The target is the B12-binding domain of the methanol corrinoid protein from Methanosarcina barkeri, which carries methyl groups during methane production. The site spans two helices, a short strand and neighboring loops, and the binder is a 125-residue nanobody.

Target sequence: KGTVVCHVAEGDVHDIGKNIVTALLRANGYNVVDLGRDVPAEEVLAAVQKEKPIMLTGTALMTTTMYAFKEVNDMLLENGIKIPFACGGGAVNQDFVSQFALGVYGEEAADAPKIADAIIAGTTDV

Starting nanobody: EVQLVESGGGVVQPGGSLRLSCAASGFTFSNYAMYWYRQAAGIERELIASINAVSITFYVDSVKGRFTISRDNSENTMYLQMNSLRAEDTGLYYCAKDKDDYPSPGTIEGLKAYWGQGTLVTVSS

Predicted complex (target, then binder):
């Protein structure tokens, strides 16, 4: 169905939400490359360049770590990579994610396969 | 210099349609999320729709199903197709661009959008 790269923000060690996301994506037929937790933006970029996923996910449970998503977003754009970046976790909300160009808000873990399905279908309204 | 110029506003009867345009310059349009806001008299501007750099869209409930946001990166232009217009849709419609800078960790007030001048939509019988 496609490859999804998943990670938890740099500085954040809370991975329960990410693990639920990876399980749901796998259950829905996606190939998951799980980068783990506390993942620097450079490592995210390298994985995206290697795996060429249809979507990147990021999880953050702290307001201080969720700003790492903006570094990832900027680094992807600087390298000419435009893929949806689904962001979630307890600290994350729609207003925050709407502030960066690749961001798509995931309110709950089940949103990840819904967003991925929409991307494959070519549907823009998620 | 960032410039956003809205157009396409006008007077329309309830049930009618309008298509708004936002012409952008002074930045790499294709790399930014873009937004439509509206402001009714005596009310703060409210977000109504957004489209990000990968064309994923968001709509508030009051316009979902009636309004469609889109972008043409080759023309540096964003659009808002407004169908089934109602009197409560009357207001000044603004396009907005995400800011160039991001806030430091722990601050929520550092983000500022760039705005156009607005285009007036009047829905009246």
């Amino acid at each position: 169905k496609g490859t999804v790269v998943c990670h938890v923000a740099e500085g954040d060690v809370h991975d329960i939400g990410k693990n639920i996301v990876t399980a749901l994506l796998r259950a829905n037929g996606y190939n998951v490359v799980d980068l783990g937790r506390d993942v620097p933006a450079e490592e995210v970029l390298a994985a995206v360049q290697k795996e060429k996923p249809i979507m990147l996910t990021g999880t953050a449970l702290m307001t201080t770590t969720m700003y790492a998503f903006k570094e990832v977003n900027d680094m992807l754009l600087e390298n000419g990579i435009k893929i949806p970046f689904a962001c979630g976790g307890g600290a994350v909300n729609q207003d925050f994610v709407s502030q960066f160009a690749l961001g798509v808000y995931g309110e709950e873990a089940a949103d990840a396969p819904k967003i991925a399905d929409a991307i494959i279908a070519g549907t823009t309204d998620v | 210099e960032v410039q956003l110029v809205e157009s396409g506003g006008g007077v329309v009867q309830p049930g009618g349609s309008l298509r708004l345009s936002c012409a952008a310059s002074g930045f790499t349009f294709s790399n930014y999320a873009m937004y439509w806001y509206r402001q009714a008299a005596g009310i703060e501007r409210e977000l109504i729709a957004s489209i990000n750099a990968v064309s994923i869209t968001f709509y508030v409930d009051s316009v979902k199903g009636r309004f469609t946001i889109s972008r043409d990166n080759s023309e540096n232009t964003m659009y808002l197709q407004m169908n089934s217009l109602r009197a409560e849709d009357t207001g000044l419609y603004y396009c907005a661009k995400d800011k160039d800078d991001y806030p430091s960790p722990g601050t929520i007030e550092g983000l500022k959008a760039y705005w156009g001048q607005g285009t007036l939509v009047t829905v009246s019988s």

Every complex here was modeled, so structures and binding outcomes alike are predictions, not measurements. Numbering runs sequentially along each chain, without an antibody scheme.

At the start, the nanobody's first binding loop, CDR1, hydrogen-bonded to target Lys82 and Ser98. CDR2 lay against target residues 82–84, Gln94, Ala101 and Val104 and reached the C-terminal tail, while CDR3 met target Tyr67, Lys70 and Gln99. A script chose the mutations, and each mutant was built from and compared with the best design so far, the working design.

## Mutant 1: S55T and T57Y

With S55T and T57Y in CDR2, the nanobody was predicted to bind less tightly. Its Ser55 had grazed target Thr124, and its Thr57 had hydrogen-bonded to that residue's backbone. The mutant could not be placed reliably, leaving its contacts unknown. Tyrosine may have fitted poorly beside the tail, but neither mutation was tested alone. The starting design stayed.

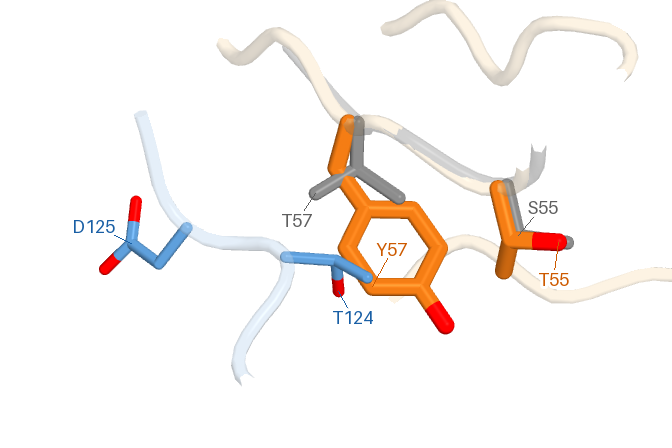
T57Y and S55T near target Thr124 and Asp125, with old side chains gray, new ones orange and target residues blue. Dashes in these pictures mark polar contacts in a single prediction; the discussion ignores those that don't recur across predictions.

## Mutant 2: D98Y and Y102K

Modeled binding moved upward after D98Y and Y102K in CDR3, and this became the working design. Binder Tyr98 rested against target Gln99, as aspartate had. Binder Lys102 lost the tyrosine's contact with target Lys70, and binder Asn52 came off target Ala101. A neutral side chain at 98 may cost less to bury than a charged one, though the paired mutations prevented assigning credit.

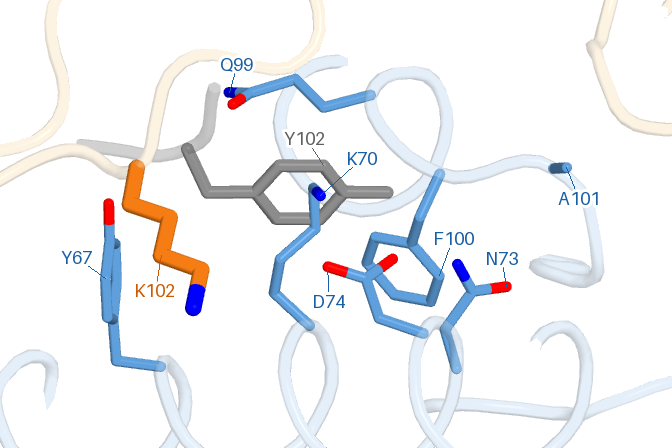
Y102K with nearby target residues, including Tyr67, Lys70 and Asp74.

## Mutant 3: F58Y and L111P

For F58Y in CDR2 with L111P in CDR3, predicted affinity was slightly higher, and both were carried forward. Binder Tyr58 kept an aromatic ring against target Gln94, while binder Pro111 gave up leucine's contact with target Gln99. These contacts did not explain the gain.

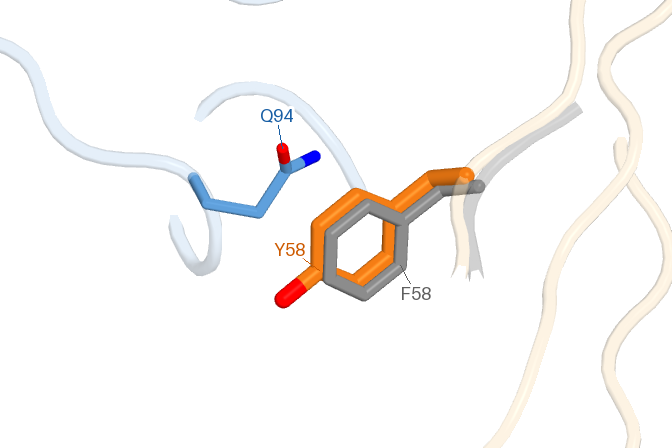
F58Y beside target Gln94.

## Mutant 4: P103V, T107M and I108N

By the model's reckoning, the CDR3 mutant P103V, T107M and I108N bound about as well as the working design, which stayed. Binder Val103 covered target Tyr67 and Lys70 like the similarly compact proline, while Met107 and Asn108 found no lasting partner. Binder Asp100 gained a salt bridge to target Lys70 but approached the negative target Asp74, so attraction and repulsion may have canceled.

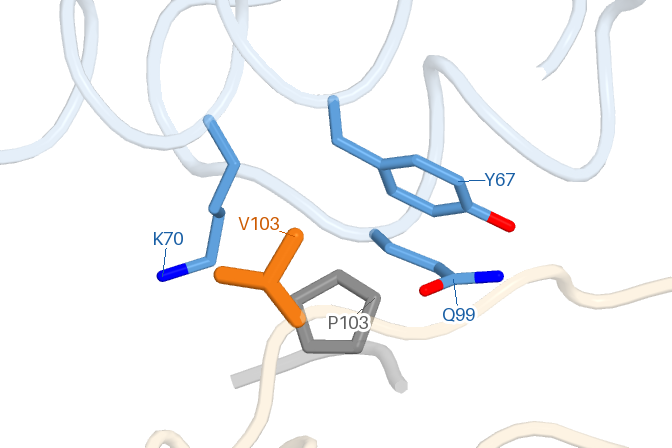
P103V among target Tyr67, Lys70 and Gln99.

## Mutant 5: Y98T, T107Y and I108V

Set against the working design, the CDR3 mutant Y98T, T107Y and I108V was essentially indistinguishable in predicted binding and was not kept. Binder Thr98 still met target Gln99, suggesting that this contact needed no ring. Binder Tyr107 turned a glancing touch on target Tyr67 into packing and a backbone hydrogen bond, and binder Lys102 paired with target Glu78. The added contacts brought no net benefit.

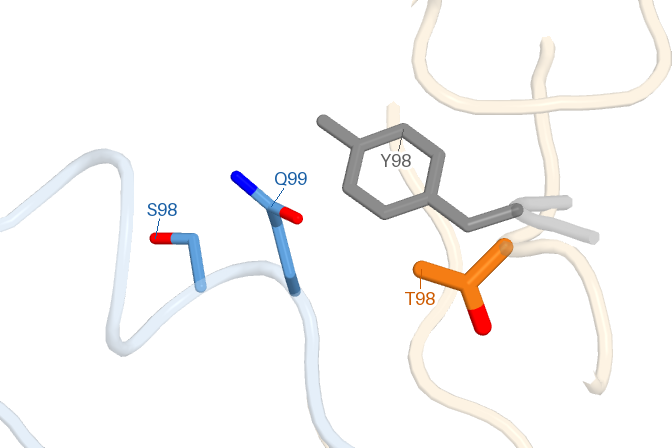
Y98T next to target Ser98 and Gln99.

## Mutant 6: S104K and T107V

With S104K and T107V in CDR3, the modeled nanobody appeared to bind about as tightly, so the working design stood. Both positions lost their faint contact with target Tyr67, which had probably contributed little. Binder Asn31 traded its hydrogen bond to target Lys82 for contact with target Leu77.

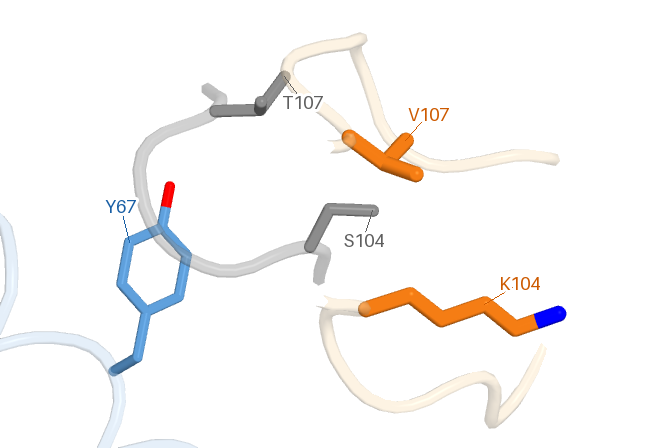
S104K and T107V near target Tyr67.

## Mutant 7: N52Y and Y58Q

After N52Y and Y58Q in CDR2, predicted binding fell sharply, and both were discarded. Binder Asn52 had hydrogen-bonded to the backbone of target Gly103, and binder Tyr58 had leaned on target Gln94. No trustworthy arrangement emerged for the mutant. A bulky ring may not fit where the short amide reached the target strand, although the mutation at 58 could also have mattered.

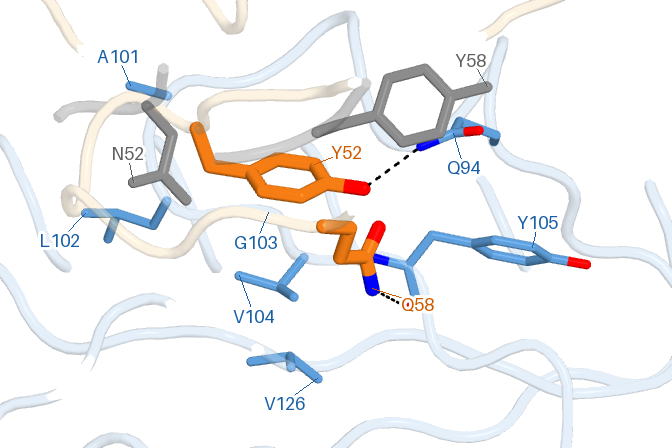
N52Y and Y58Q with target residues including Gln94, Ala101 and Gly103.

## Mutant 8: A33Y and P105V

For A33Y in CDR1 with P105V in CDR3, computed affinity was similar, and neither was adopted. Where alanine had only brushed target Ala101, binder Tyr33 lay against Ser98 and Ala101 and hydrogen-bonded to the Gly103 backbone. Binder Val105 met target Met66, replacing proline's light touch on Tyr67. There was evidently room for a ring at 33, but the fuller interface brought no clear advantage.

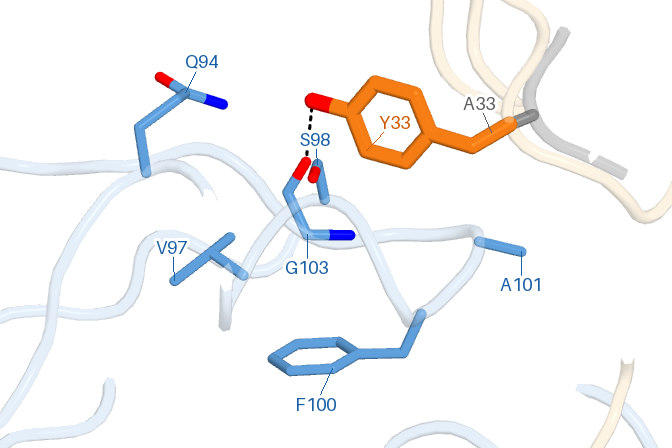
A33Y with target residues including Ser98, Ala101 and Gly103.

## Mutant 9: Y98L, K102Y and P111L

The model judged the CDR3 mutant Y98L, K102Y and P111L a slightly stronger binder, making it the working design. Binder Leu98 kept the contact with target Gln99. The other mutations restored starting residues: Tyr102 again lay against target Lys70, while Leu111 had no stable partner. A ring can rest along lysine's hydrocarbon stem where another lysine would face like charge, which may have helped.

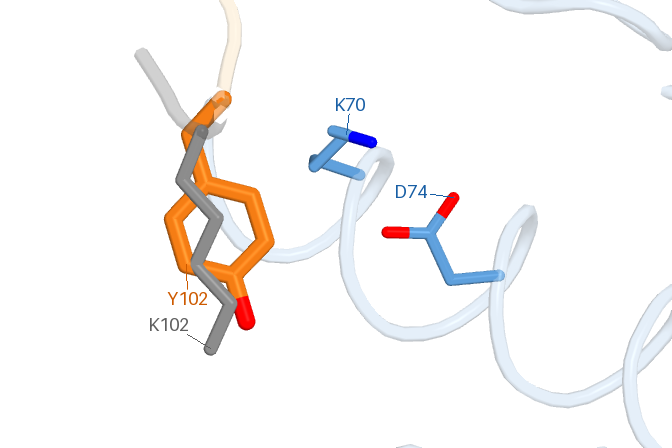
K102Y beside target Lys70 and Asp74.

## Mutant 10: Y35Q and L98H

Compared with the working design, Y35Q in CDR1 with L98H in CDR3 showed no clear difference in predicted binding and was set aside. Binder Gln35 preserved tyrosine's hydrogen bond to the backbone of target Ser98, though not its packing, and binder His98 stayed against target Gln99. Glutamine's amide may have been an adequate substitute for the hydroxyl. New hydrogen bonds from binder Tyr102 to the target backbone at Lys70 and Glu71 could also have offset losses.

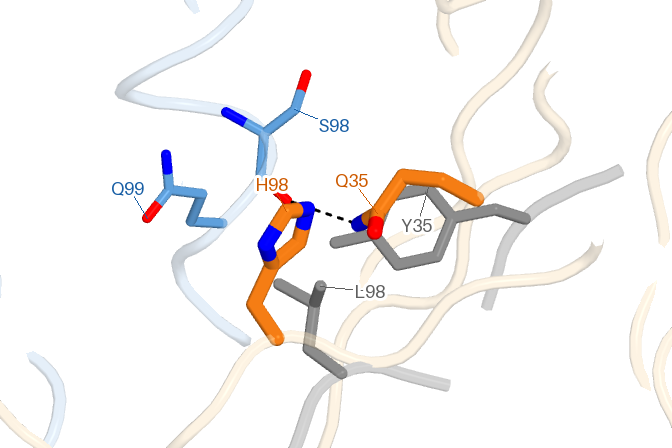
Y35Q and L98H alongside target Ser98 and Gln99.

## Mutant 11: V54G and Y102K

With V54G in CDR2 and Y102K in CDR3, the nanobody was expected to bind less tightly, and neither was kept. Binder Val54 had nestled against target Lys82, Ile83 and Pro84, whereas glycine only skimmed the surface. Binder Lys102 also loosened the contact with target Lys70. Since earlier working designs had accommodated Lys102, losing valine's nonpolar bulk seemed the likelier cause, though both may have contributed.

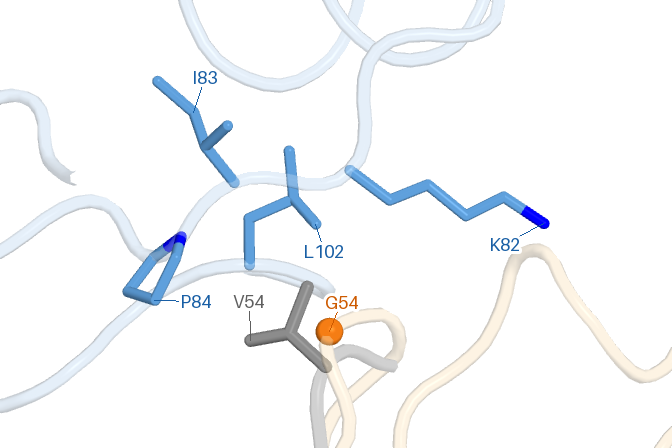
V54G by target Lys82, Ile83, Pro84 and Leu102.

## Mutant 12: Y35V and Y59K

Per the model, binding moved downward after Y35V in CDR1 and Y59K in CDR2, leaving the working design in place. Binder Val35 lost both the hydrogen bond and the close packing with target Ser98. Binder Lys59 formed a salt bridge to target Asp125, which tyrosine had scarcely reached. That charge pair on the tail apparently could not compensate for a short side chain at 35 with no hydrogen-bond donor.

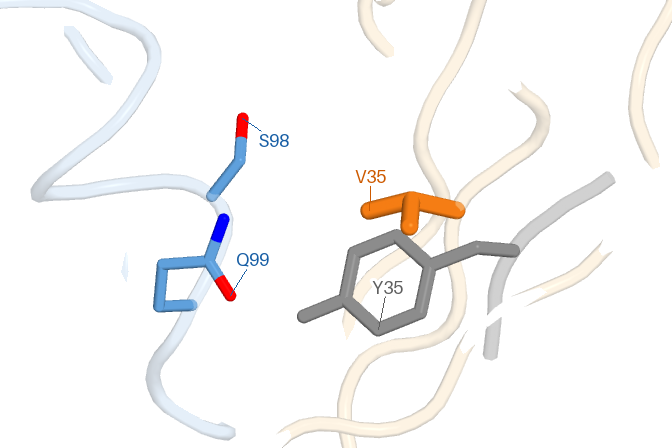
Y35V near target Ser98 and Gln99.

## Mutant 13: Y58T and P105F

For Y58T in CDR2 with P105F in CDR3, predicted affinity was slightly higher, and the pair entered the working design. Binder Thr58 retained little contact with target Gln94, while binder Phe105 took over proline's place against target Tyr67. Binder Asn52 and Pro103 regained contact with target Ala101 and Tyr67, respectively. The gain might have reflected ring-to-ring packing or this wider settling.

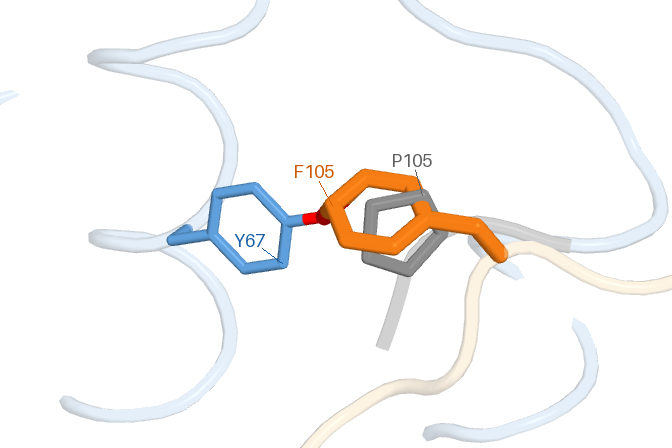
P105F next to target Tyr67.

## Mutant 14: Y35H and N52W

By the model's estimate, Y35H in CDR1 with N52W in CDR2 made a far weaker binder, which was dropped. Binder Tyr35 and Asn52 had hydrogen-bonded to the target backbone at Ser98 and Gly103, respectively. The mutant's placement was too uncertain to read contacts from. As in mutant 7, a large aromatic residue at 52 suggested crowding, but again it had not been introduced alone.

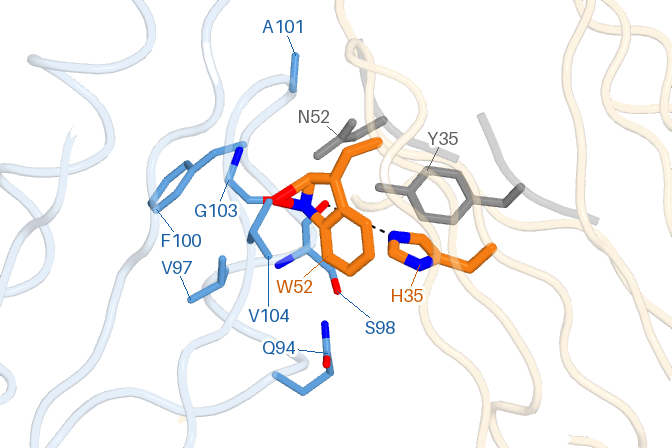
N52W and Y35H with target residues including Ser98, Ala101 and Gly103.

## Mutant 15: T58Y and D101G

Weighed against the working design, T58Y in CDR2 with D101G in CDR3 came out about level in predicted binding and was not retained. Binder Tyr58 restored packing against target Gln94, and binder Gly101, like aspartate, only grazed target Lys70. Together with mutant 13, this suggested that a ring at 58 was optional.

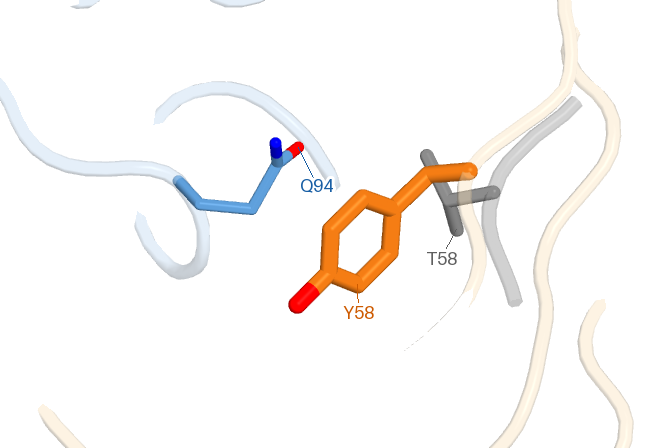
T58Y beside target Gln94.

## Mutant 16: K99Y and F105P

With K99Y and F105P in CDR3, the nanobody was predicted to bind about as tightly, and the working design was unchanged. Neither side chain at binder position 99 engaged the target steadily. Binder Pro105 made less contact with target Tyr67 than phenylalanine had, and binder Pro103 left Tyr67 and Phe100. Binder Tyr102 moved onto target Tyr67, perhaps compensating.

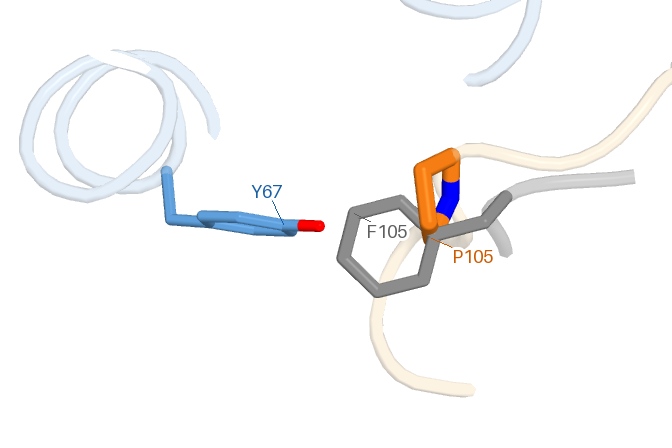
F105P near target Tyr67.

## Mutant 17: D101G and F105P

After D101G and F105P in CDR3, modeled binding edged upward, and both were carried forward. Binder Gly101 remained at the fringe of target Lys70. Binder Pro105 replaced firm contact with target Tyr67 by light touches on Met66, Tyr67, Asn93 and Phe96, while binder Tyr102 settled against that same tyrosine. Each mutation had already appeared in a neutral mutant. Flexible glycine and rigid proline may together have adjusted the loop, but the contacts gave no clear explanation.

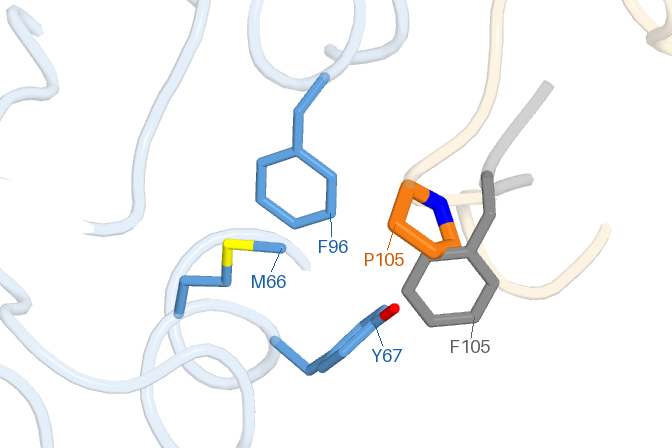
F105P among target Met66, Tyr67 and Phe96.

## Mutant 18: N31E, A53F and P103Q

For N31E, A53F and P103Q, one in each CDR, predicted affinity was far lower, and the mutant was rejected. Binder Asn31 had hydrogen-bonded to target Lys82, and binder Ala53 had bonded backbone to backbone with target Ala101. Binder Pro103 had sat among target Tyr67, Lys70, Phe96, Gln99 and Phe100. Phenylalanine might have forced the backbones apart, or polar glutamine might have suited the aromatic patch poorly. Without a dependable model of the complex, the cause remained open.

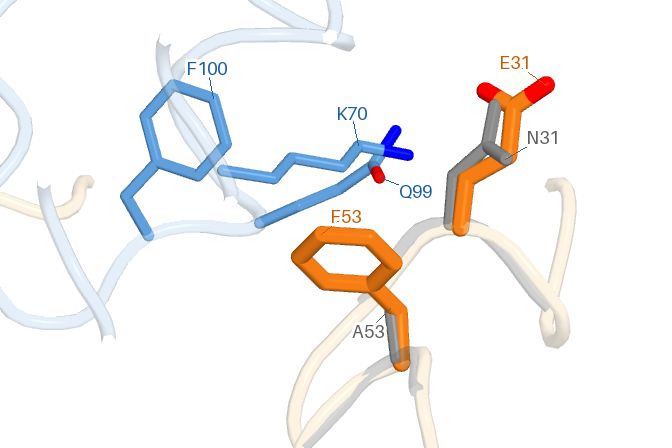
A53F and N31E, with the old binder laid onto the new pose and target Lys70, Gln99 and Phe100 drawn.

## Mutant 19: L98S, Y102V and P105F

The model rated the CDR3 mutant L98S, Y102V and P105F a weaker binder, so the working design stayed. Binder Ser98 hardly reached target Gln99, where leucine had fitted closely, and binder Pro103 lost target Phe100. Binder Val102 still met target Tyr67, and binder Phe105 pressed against target Met66, Tyr67 and Phe96. Lost packing around target Gln99 and Phe100 may have outweighed what the new ring added.

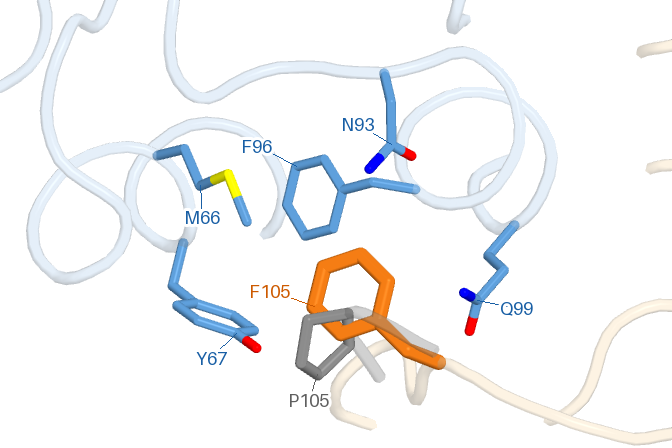
P105F with target Met66, Tyr67, Asn93, Phe96 and Gln99.

## The final design

The best design overall was mutant 17: EVQLVESGGGVVQPGGSLRLSCAASGFTFSNYAMYWYRQAAGIERELIASINAVSITTYVDSVKGRFTISRDNSENTMYLQMNSLRAEDTGLYYCAKLKDGYPSPGTIEGLKAYWGQGTLVTVSS

After several reversions, it differed from the start only by F58T, D98L and D101G. It was predicted to bind far better than the starting nanobody, with moderate confidence in the modeled interface.

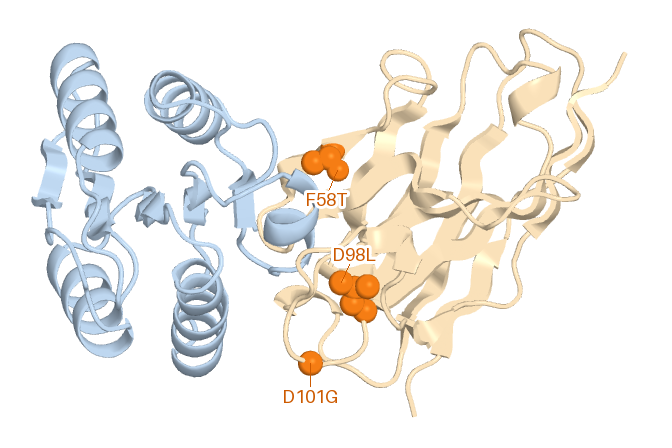
The whole final complex, with the target pale blue, the binder pale orange and side chains that differ from the start as orange spheres.

## What this target wants

The predictions favored a compact CDR2 close to the target's backbone: binder Asn52 bonding to target Gly103, a small Ala53 against target Ala101, and a nonpolar Val54 against target residues 82–84. In CDR1, binder Ser30 and Asn31 supplied polar partners for target Lys82. Position 35 appeared to need a donor long enough to reach the backbone of target Ser98, such as tyrosine or glutamine.

In CDR3, the predictions favored an uncharged residue at 98 large enough to lie against target Gln99. Binder Pro103 covered the target's aromatic patch of Tyr67, Phe96 and Phe100, with binder Tyr102 alongside. Binder positions 58, 105 and 107 were more forgiving, and extra contacts there did not reliably improve predicted binding.

Because mutations always came in groups, the warnings are inferences. The predictions argued against large rings at binder positions 52 and 53, glycine at 54, a short nonpolar residue at 35, and a side chain as small as serine at 98.